Client: The target is Methyltransferase type 11, or possibly one domain of it: MVVEVFKTNVHKEADKNYVIAVIQSQFPHYKVNFDLEDCDKILRVEGVELEAKNIIDYVNCLGYLCIALE

The starting nanobody, numbered sequentially along its chain, is: QVQLVETGGGLVQAGGSLRLSCVASGGTFRILPPGWFRQAPGKERDFVAGIVLSNGSTYYQDSVKGRFTISRDNAKNTVYLQMNSLKPEDTAVYYCKAVENSSPSDVDFGSVWGRGTLVTVSS

The predicted pose of the binder on its target:
Amino acid sequence: MVVEVFKTNVHKEADKNYVIAVIQSQFPHYKVNFDLEDCDKILRVEGVELEAKNIIDYVNCLGYLCIALE
Amino acid sequence: QVQLVETGGGLVQAGGSLRLSCVASGGTFRILPPGWFRQAPGKERDFVAGIVLSNGSTYYQDSVKGRFTISRDNAKNTVYLQMNSLKPEDTAVYYCKAVENSSPSDVDFGSVWGRGTLVTVSS
């Protein structure tokens, strides 16, 4: 089980819901949520054999910034 | 390689309606959902509406919910945005977006934007 966290520029609830839906359509078994109250608009993804690069690529392709946090 | 062309923009009075089309050519949309974005002068590109192709679920920015409807015609590789009850603040260049590749690990993985279609809503 791997957890990855990302800084994003996703500010609004509608954008969040859209991004979550897209990630889950590709990775149905991942747990995905945002902390929009955080100044970094934190995206958290939890799953088996999760690779941060794949999440970054999908989020960037939707038109949003996504940077992995250590 | 997929190319996207937006049509249907124009000048309309407040309270009016427009229907935007996004036609894909040179391929088919992948699994990822096509979406509509808009950019007003001096602002960042903003999410408007999206549709998840696998189950038909739709998502809307709060400012357009109830006024705009996204839909898809699978046979024509076309995504539509029906815009009703238009307001001056809806004035922007509208873009459609899709992903042309099947996997993020593919070196050709990337998103596709159309050229945009201008919508001007006069008061």

Consultant: All the structures and outcomes here are computed predictions of the interface, not measurements.

Client: The first trial is P34R. What does it do?

Consultant: Pro34, in the binder's CDR1, only grazes target Tyr18. The mutation is predicted to impair binding, so the starting design remains the current lead. No reliable pose emerges, perhaps because a long, charged arginine is hard to accommodate here.

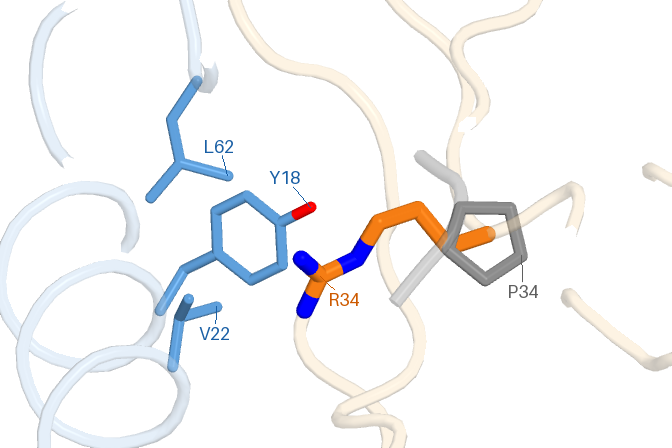
P34R overlaid on the earlier pose near Tyr18, Val22 and Leu62, with the old side chain gray, the new one orange and target residues blue. Only one of the repeated predictions is pictured each time, with dashes for its possible hydrogen bonds; the text follows the consensus of the predictions, so the two can differ.

Client: What about P33L, P34Q, Y59F and K97Y together?

Consultant: Binder Pro33 rests on target Tyr18 and Val22, with a backbone hydrogen bond to Tyr18, which Pro34 skims. Tyr59 in CDR2 lies against Asn17, Tyr18 and Ala21. Lys97 in CDR3 touches Cys61 and Leu62 and hydrogen bonds to the Cys61 backbone. The calculation strongly disfavors the set, and it is dropped. Without a dependable pose, no single mutation can be blamed.

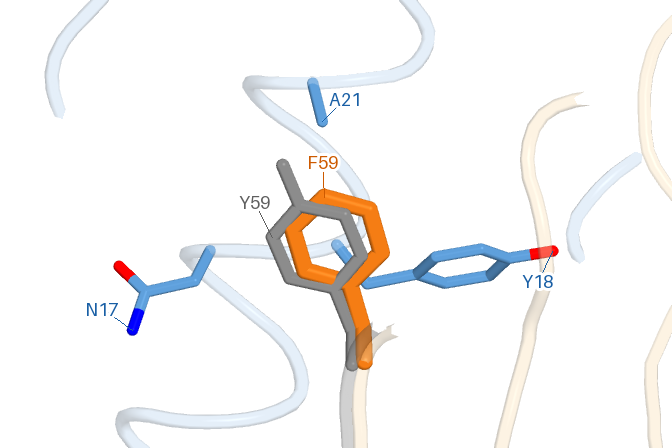
Y59F overlaid on the earlier pose, beside target Asn17, Tyr18 and Ala21.

Client: And G110A?

Consultant: Gly110 in CDR3 just brushes target Cys61. The predicted effect is positive, and this becomes the current lead. Alanine itself makes little more contact, but binder Val99 gains Leu62, Val107 gains Asn54 and Phe109 gains Gln26. Meanwhile binder Pro104 leaves Asp57 and Tyr58, and Phe47 leaves Ala14. Alanine allows fewer backbone shapes than glycine, so it may settle the loop into a better arrangement.

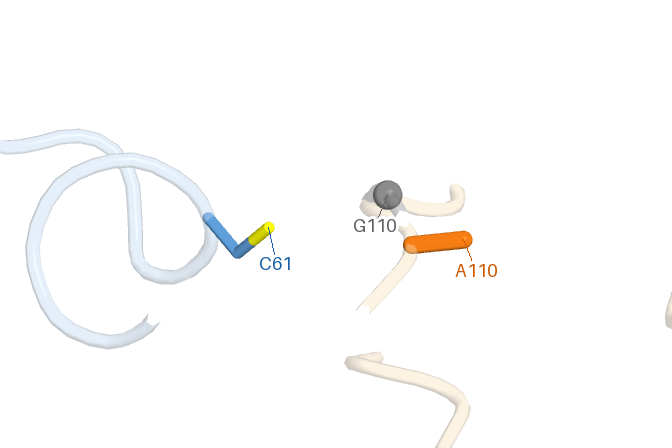
G110A beside target Cys61.

Client: How do I31W, P33W, Y59L and F109Y fare?

Consultant: In CDR1, Ile31 grazes target Gln26 and Pro33 sits on Tyr18 and Val22. Binder Tyr59 covers Asn17, Tyr18 and Ala21, while Phe109 in CDR3 nestles among Gln26, Phe27, Asp57, Tyr58 and Cys61. The combination is predicted to diminish binding sharply and is discarded. Its placement is uncertain. The tryptophans may crowd CDR1, though the other mutations could matter as much.

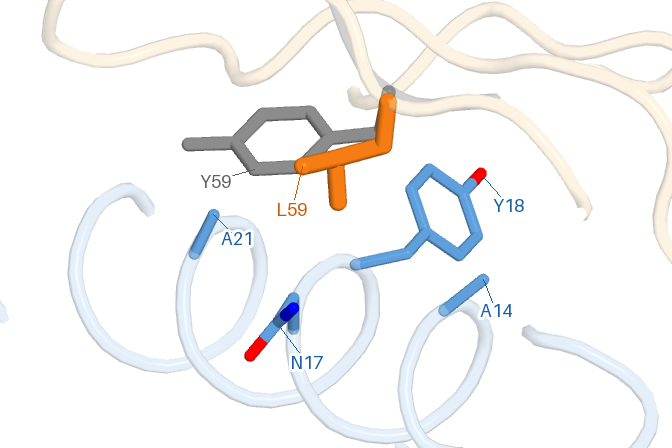
Y59L overlaid on the earlier pose, with target Ala14, Asn17, Tyr18 and Ala21.

Client: What happens with S105R?

Consultant: Ser105 in CDR3 has no lasting contact with the target. Predicted binding is essentially unchanged, and serine stays. Arginine finds no partner either, which suggests an exposed position where extra charge matters little.

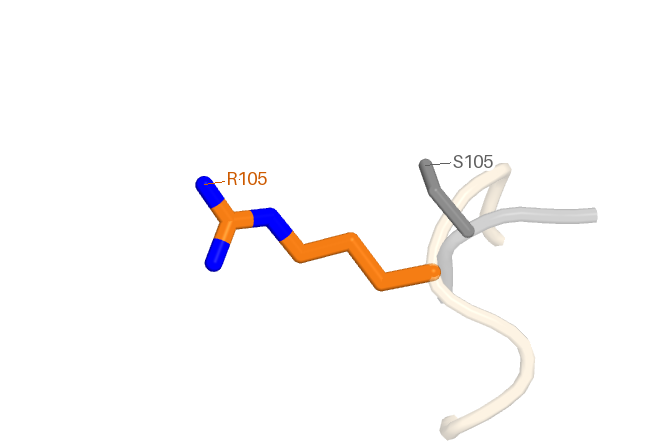
S105R, with no target residue near enough to be drawn.

Client: What of V99T with S111G?

Consultant: Both are in CDR3. Val99 packs against target Tyr58, Cys61 and Leu62, and Ser111 touches Cys61 and hydrogen bonds to its backbone. The modelled interface deteriorates, so neither is kept. Thr99 loses steady contact and Gly111 hardly reaches Cys61. Binder Phe109 slips off Gln26 and Phe27, and Val107 off Asn54, despite some new contacts elsewhere. A hydroxyl may suit that largely nonpolar patch poorly, and glycine may loosen the loop, but the effects cannot be separated.

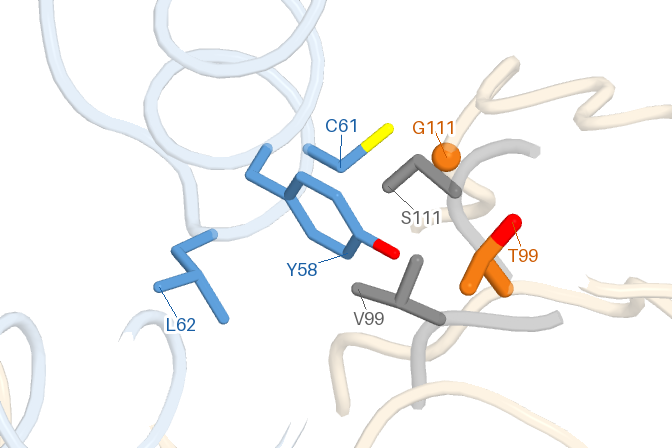
V99T and S111G with target Tyr58, Cys61 and Leu62.

Client: And V107Y with D108R?

Consultant: In CDR3, Val107 leans on target Asn54, while Asp108 has no steady partner. The pair is predicted to boost binding, and both join the current lead. Tyr107 keeps Asn54 and also reaches Phe27, plausibly because its ring spans a gap that valine cannot. Arg108 makes no steady contact, but its charge reversal could still contribute.

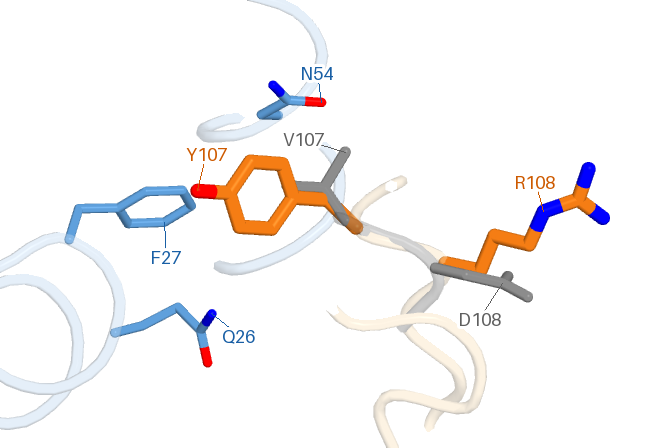
V107Y and D108R near target Gln26, Phe27 and Asn54.

Client: What do Y107E and S111R do?

Consultant: Binder Tyr107 lies on target Phe27 and Asn54, and Ser111 has its hydrogen bond to Cys61. The predicted effect is strongly negative, and the current lead stands. Neither new residue holds on to the target. Binder Val99 also loses Tyr58 and Leu62, and Phe109 loses Gln26, although CDR1 gains some contact. Charged side chains probably pay a price for shedding water against these uncharged residues.

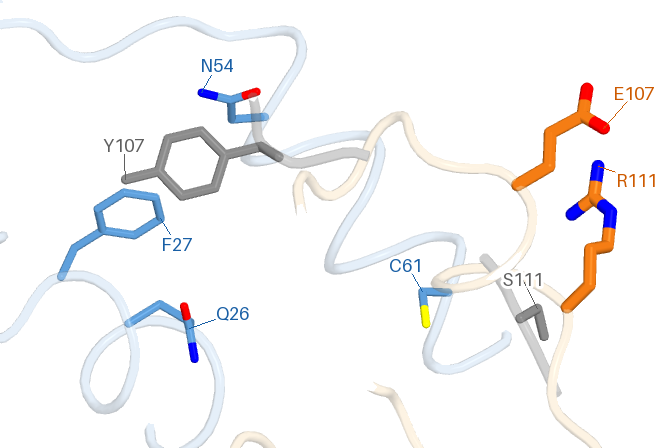
S111R and Y107E with target Gln26, Phe27, Asn54 and Cys61.

Client: How about N101L?

Consultant: Asn101 in CDR3 lightly touches target Gln26. The mutation is disfavored by the calculation and left out. Leucine makes no steady contact, but losing so faint a touch hardly explains the result.

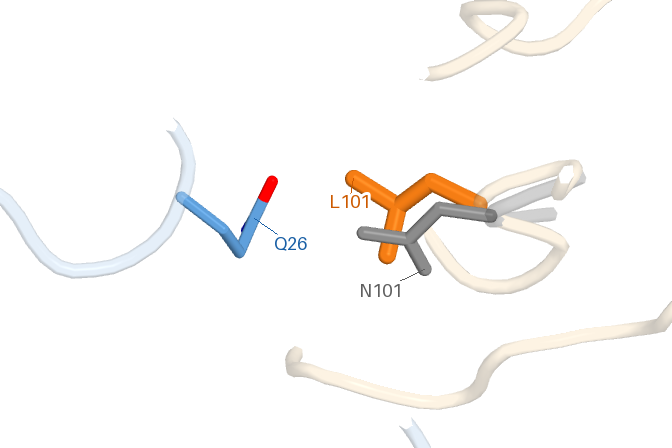
N101L near target Gln26.

Client: And S111P?

Consultant: Binder Ser111 packs on target Cys61 and hydrogen bonds to its backbone. The calculation shows no clear preference, so the current lead keeps serine. Proline retains the packing without the hydrogen bond. That bond seems dispensable, or perhaps proline's rigidity makes up for it.

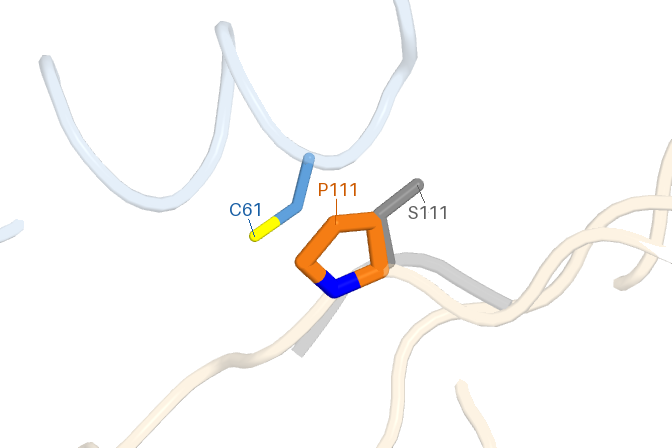
S111P beside target Cys61.

Client: What does F109W do?

Consultant: Binder Phe109 sits among target Gln26, Phe27, Asp57, Tyr58 and Cys61. Tryptophan is predicted to impair binding severely and is not adopted. It touches the same residues, but binder Tyr107 loses Phe27. The larger ring may fit awkwardly and displace its neighbor, though the contacts only partly explain so large a drop.

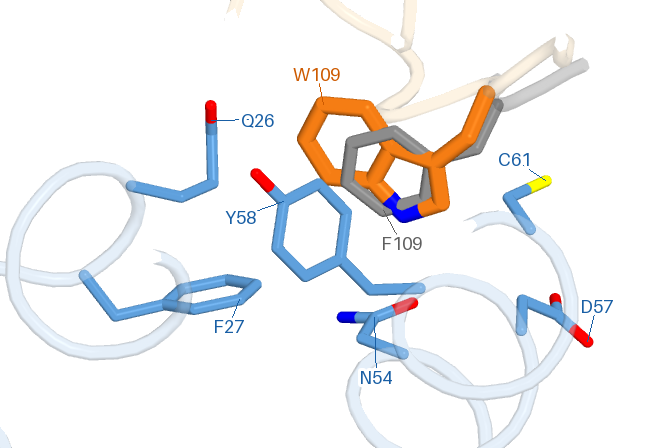
F109W among target Gln26, Phe27, Asn54, Asp57, Tyr58 and Cys61.

Client: What about V99A and S111T?

Consultant: Binder Val99 covers target Tyr58, Cys61 and Leu62, with Ser111 hydrogen bonded to Cys61. The modelled interface deteriorates markedly, and both are set aside. Ala99 has no steady contact, and Thr111 packs on Cys61 without the bond. Binder Phe109 loses Gln26, Phe27 and Asp57, while Leu32 and Lys97 gain some packing. Since proline sheds the same bond harmlessly, I suspect the loss of valine's nonpolar bulk, though position 99 never changes alone.

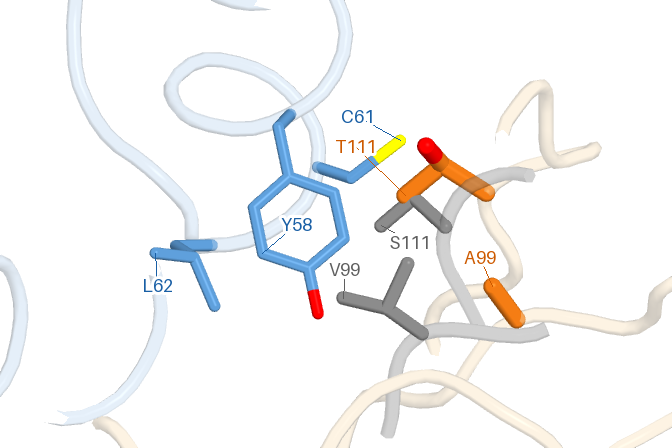
V99A and S111T with target Tyr58, Cys61 and Leu62.

Client: How do P33V, P34T, D106V and S111P fare together?

Consultant: In the current lead, Pro33 only skims target Tyr58, and Pro34 skims Tyr18. Asp106 in CDR3 has no steady contact, and Ser111 bonds to Cys61. The set is favored by the calculation and carried forward whole. Val33 packs on Tyr18 and Val22, Thr34 still grazes Tyr18, Val106 brushes Lys53 and Asn54, and Pro111 rests on Cys61. Binder Leu32 gains Tyr58 and Tyr107 gains Gln26, while Phe109 gives up Phe27. Replacing the prolines may let CDR1 lie better on the target's helix, but the credit belongs to the group.

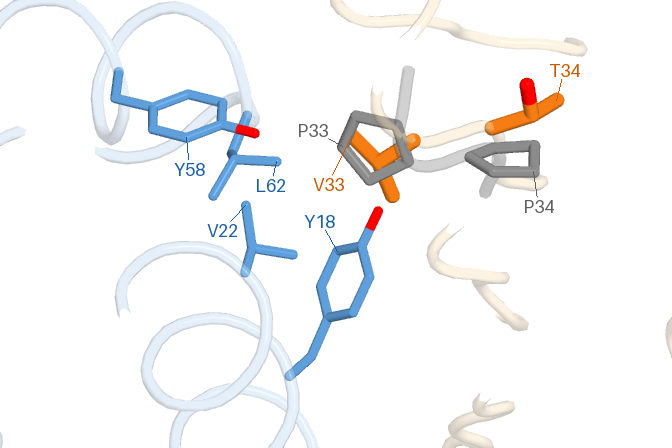
P33V and P34T with target Tyr18, Val22, Tyr58 and Leu62.

Client: And G50W, V52F, Y59I and Y107E?

Consultant: In CDR2, Gly50 grazes target Tyr18, Val52 grazes Val22 and Ser25, and Tyr59 lies on Tyr18 and Ala21. Binder Tyr107 covers Gln26, Phe27 and Asn54. These are predicted to diminish binding greatly, and none is retained. No trustworthy pose is found. Large rings might overfill the space beside the helix, and glutamate removes the aromatic packing at 107, but both explanations are tentative.

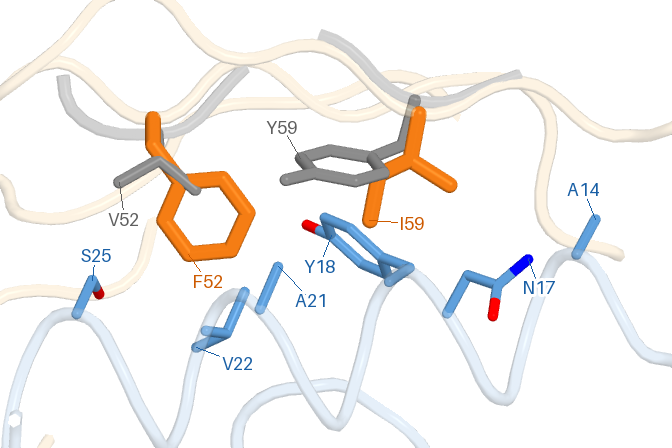
Y59I and V52F overlaid on the earlier pose, with target Ala14, Asn17, Tyr18, Ala21, Val22 and Ser25.

Client: What about V52I?

Consultant: Binder Val52 falls just short of packing on target Val22 and Ser25. The modelled interface improves, making this the current lead. Ile52 packs on Ala21, Val22 and Ser25, although binder Lys97 loses its packing on Leu62. One extra carbon probably fills a small gap against the helix while preserving valine's branched shape.

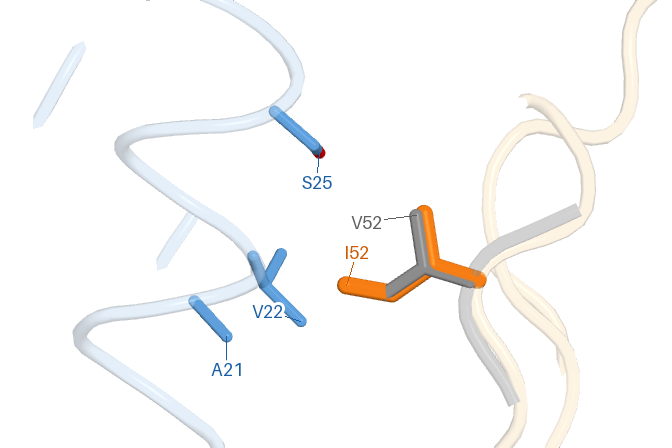
V52I against target Ala21, Val22 and Ser25.

Client: What comes of Y59M with Y107W?

Consultant: Binder Tyr59 lies along target Asn17, Tyr18 and Ala21, and Tyr107 along Gln26, Phe27 and Asn54. The pair is heavily disfavored by the calculation, so both tyrosines stay. Met59 loses Asn17 and Trp107 merely brushes Asn54, though binder Lys97 regains Leu62. Tyrosine's flat, hydroxyl-tipped ring may suit these partly polar surfaces better, but either mutation could dominate.

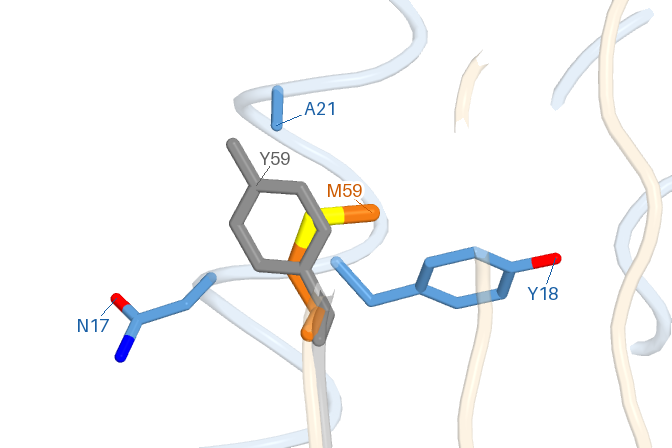
Y59M beside target Asn17, Tyr18 and Ala21.

Client: And G35S, G50V, I52M and Y107F?

Consultant: Binder Gly35 in CDR1 and Gly50 both skim target Tyr18. Ile52 packs on Ala21, Val22 and Ser25, and Tyr107 on Gln26, Phe27 and Asn54. The predicted effect is very negative, leaving the current lead in place. There is no credible pose to inspect. The glycines may leave needed room for Tyr18, but that is conjecture.

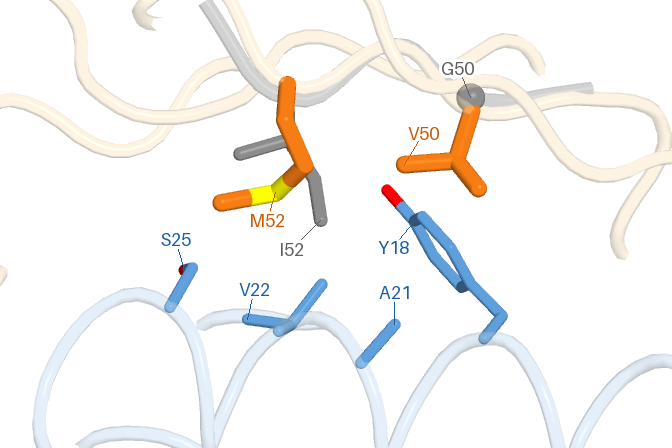
I52M and G50V overlaid on the earlier pose, with target Tyr18, Ala21, Val22 and Ser25.

Client: Which design is best overall?

Consultant: The one from the V52I trial, which also carries P33V, P34T, D106V, V107Y, D108R, G110A and S111P. It is predicted to bind far better than the start, with a confidently modelled interface. Its sequence is: QVQLVETGGGLVQAGGSLRLSCVASGGTFRILVTGWFRQAPGKERDFVAGIILSNGSTYYQDSVKGRFTISRDNAKNTVYLQMNSLKPEDTAVYYCKAVENSSPSVYRFAPVWGRGTLVTVSS

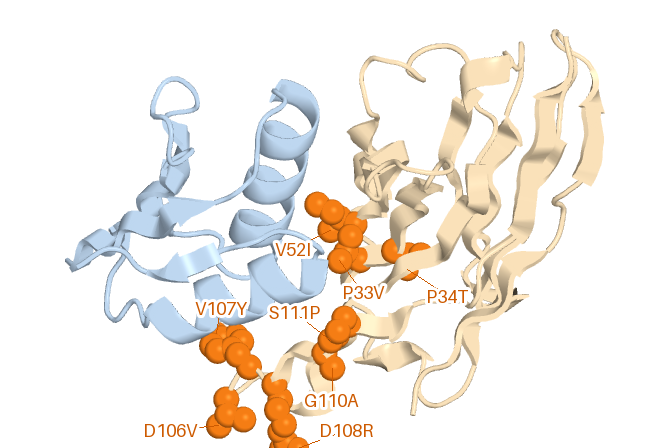
The whole final complex, with the target pale blue, the binder pale orange and side chains that differ from the start as orange spheres.

Client: So what does this target want from a binder?

Consultant: The predictions favor snug, mostly nonpolar packing on two helices. Along the target's stretch from Asp15 to Ser25, they favor branched Val33 and Ile52 and aromatic Phe47 and Tyr59 on the binder, with Gln61 hydrogen bonding to Asp15.

On the helix from Asn54 to Leu62, they favor binder Leu32 and Val99 against Tyr58, and Lys97 bonding to the backbone of Cys61 and Leu62. Tyr107 and Phe109 bridge from that helix to Gln26, with Tyr107 also reaching Phe27. Alanine is preferred to glycine at binder position 110, and serine or proline serves at 111.

The clearest things to avoid are arginine at 34, leucine at 101 and tryptophan at 109, each disfavored alone. Combined mutations also argue, less firmly, against a smaller or polar residue at 99, charge at 107 or 111, replacing Tyr59 or Tyr107, and adding bulk at the glycines beside target Tyr18.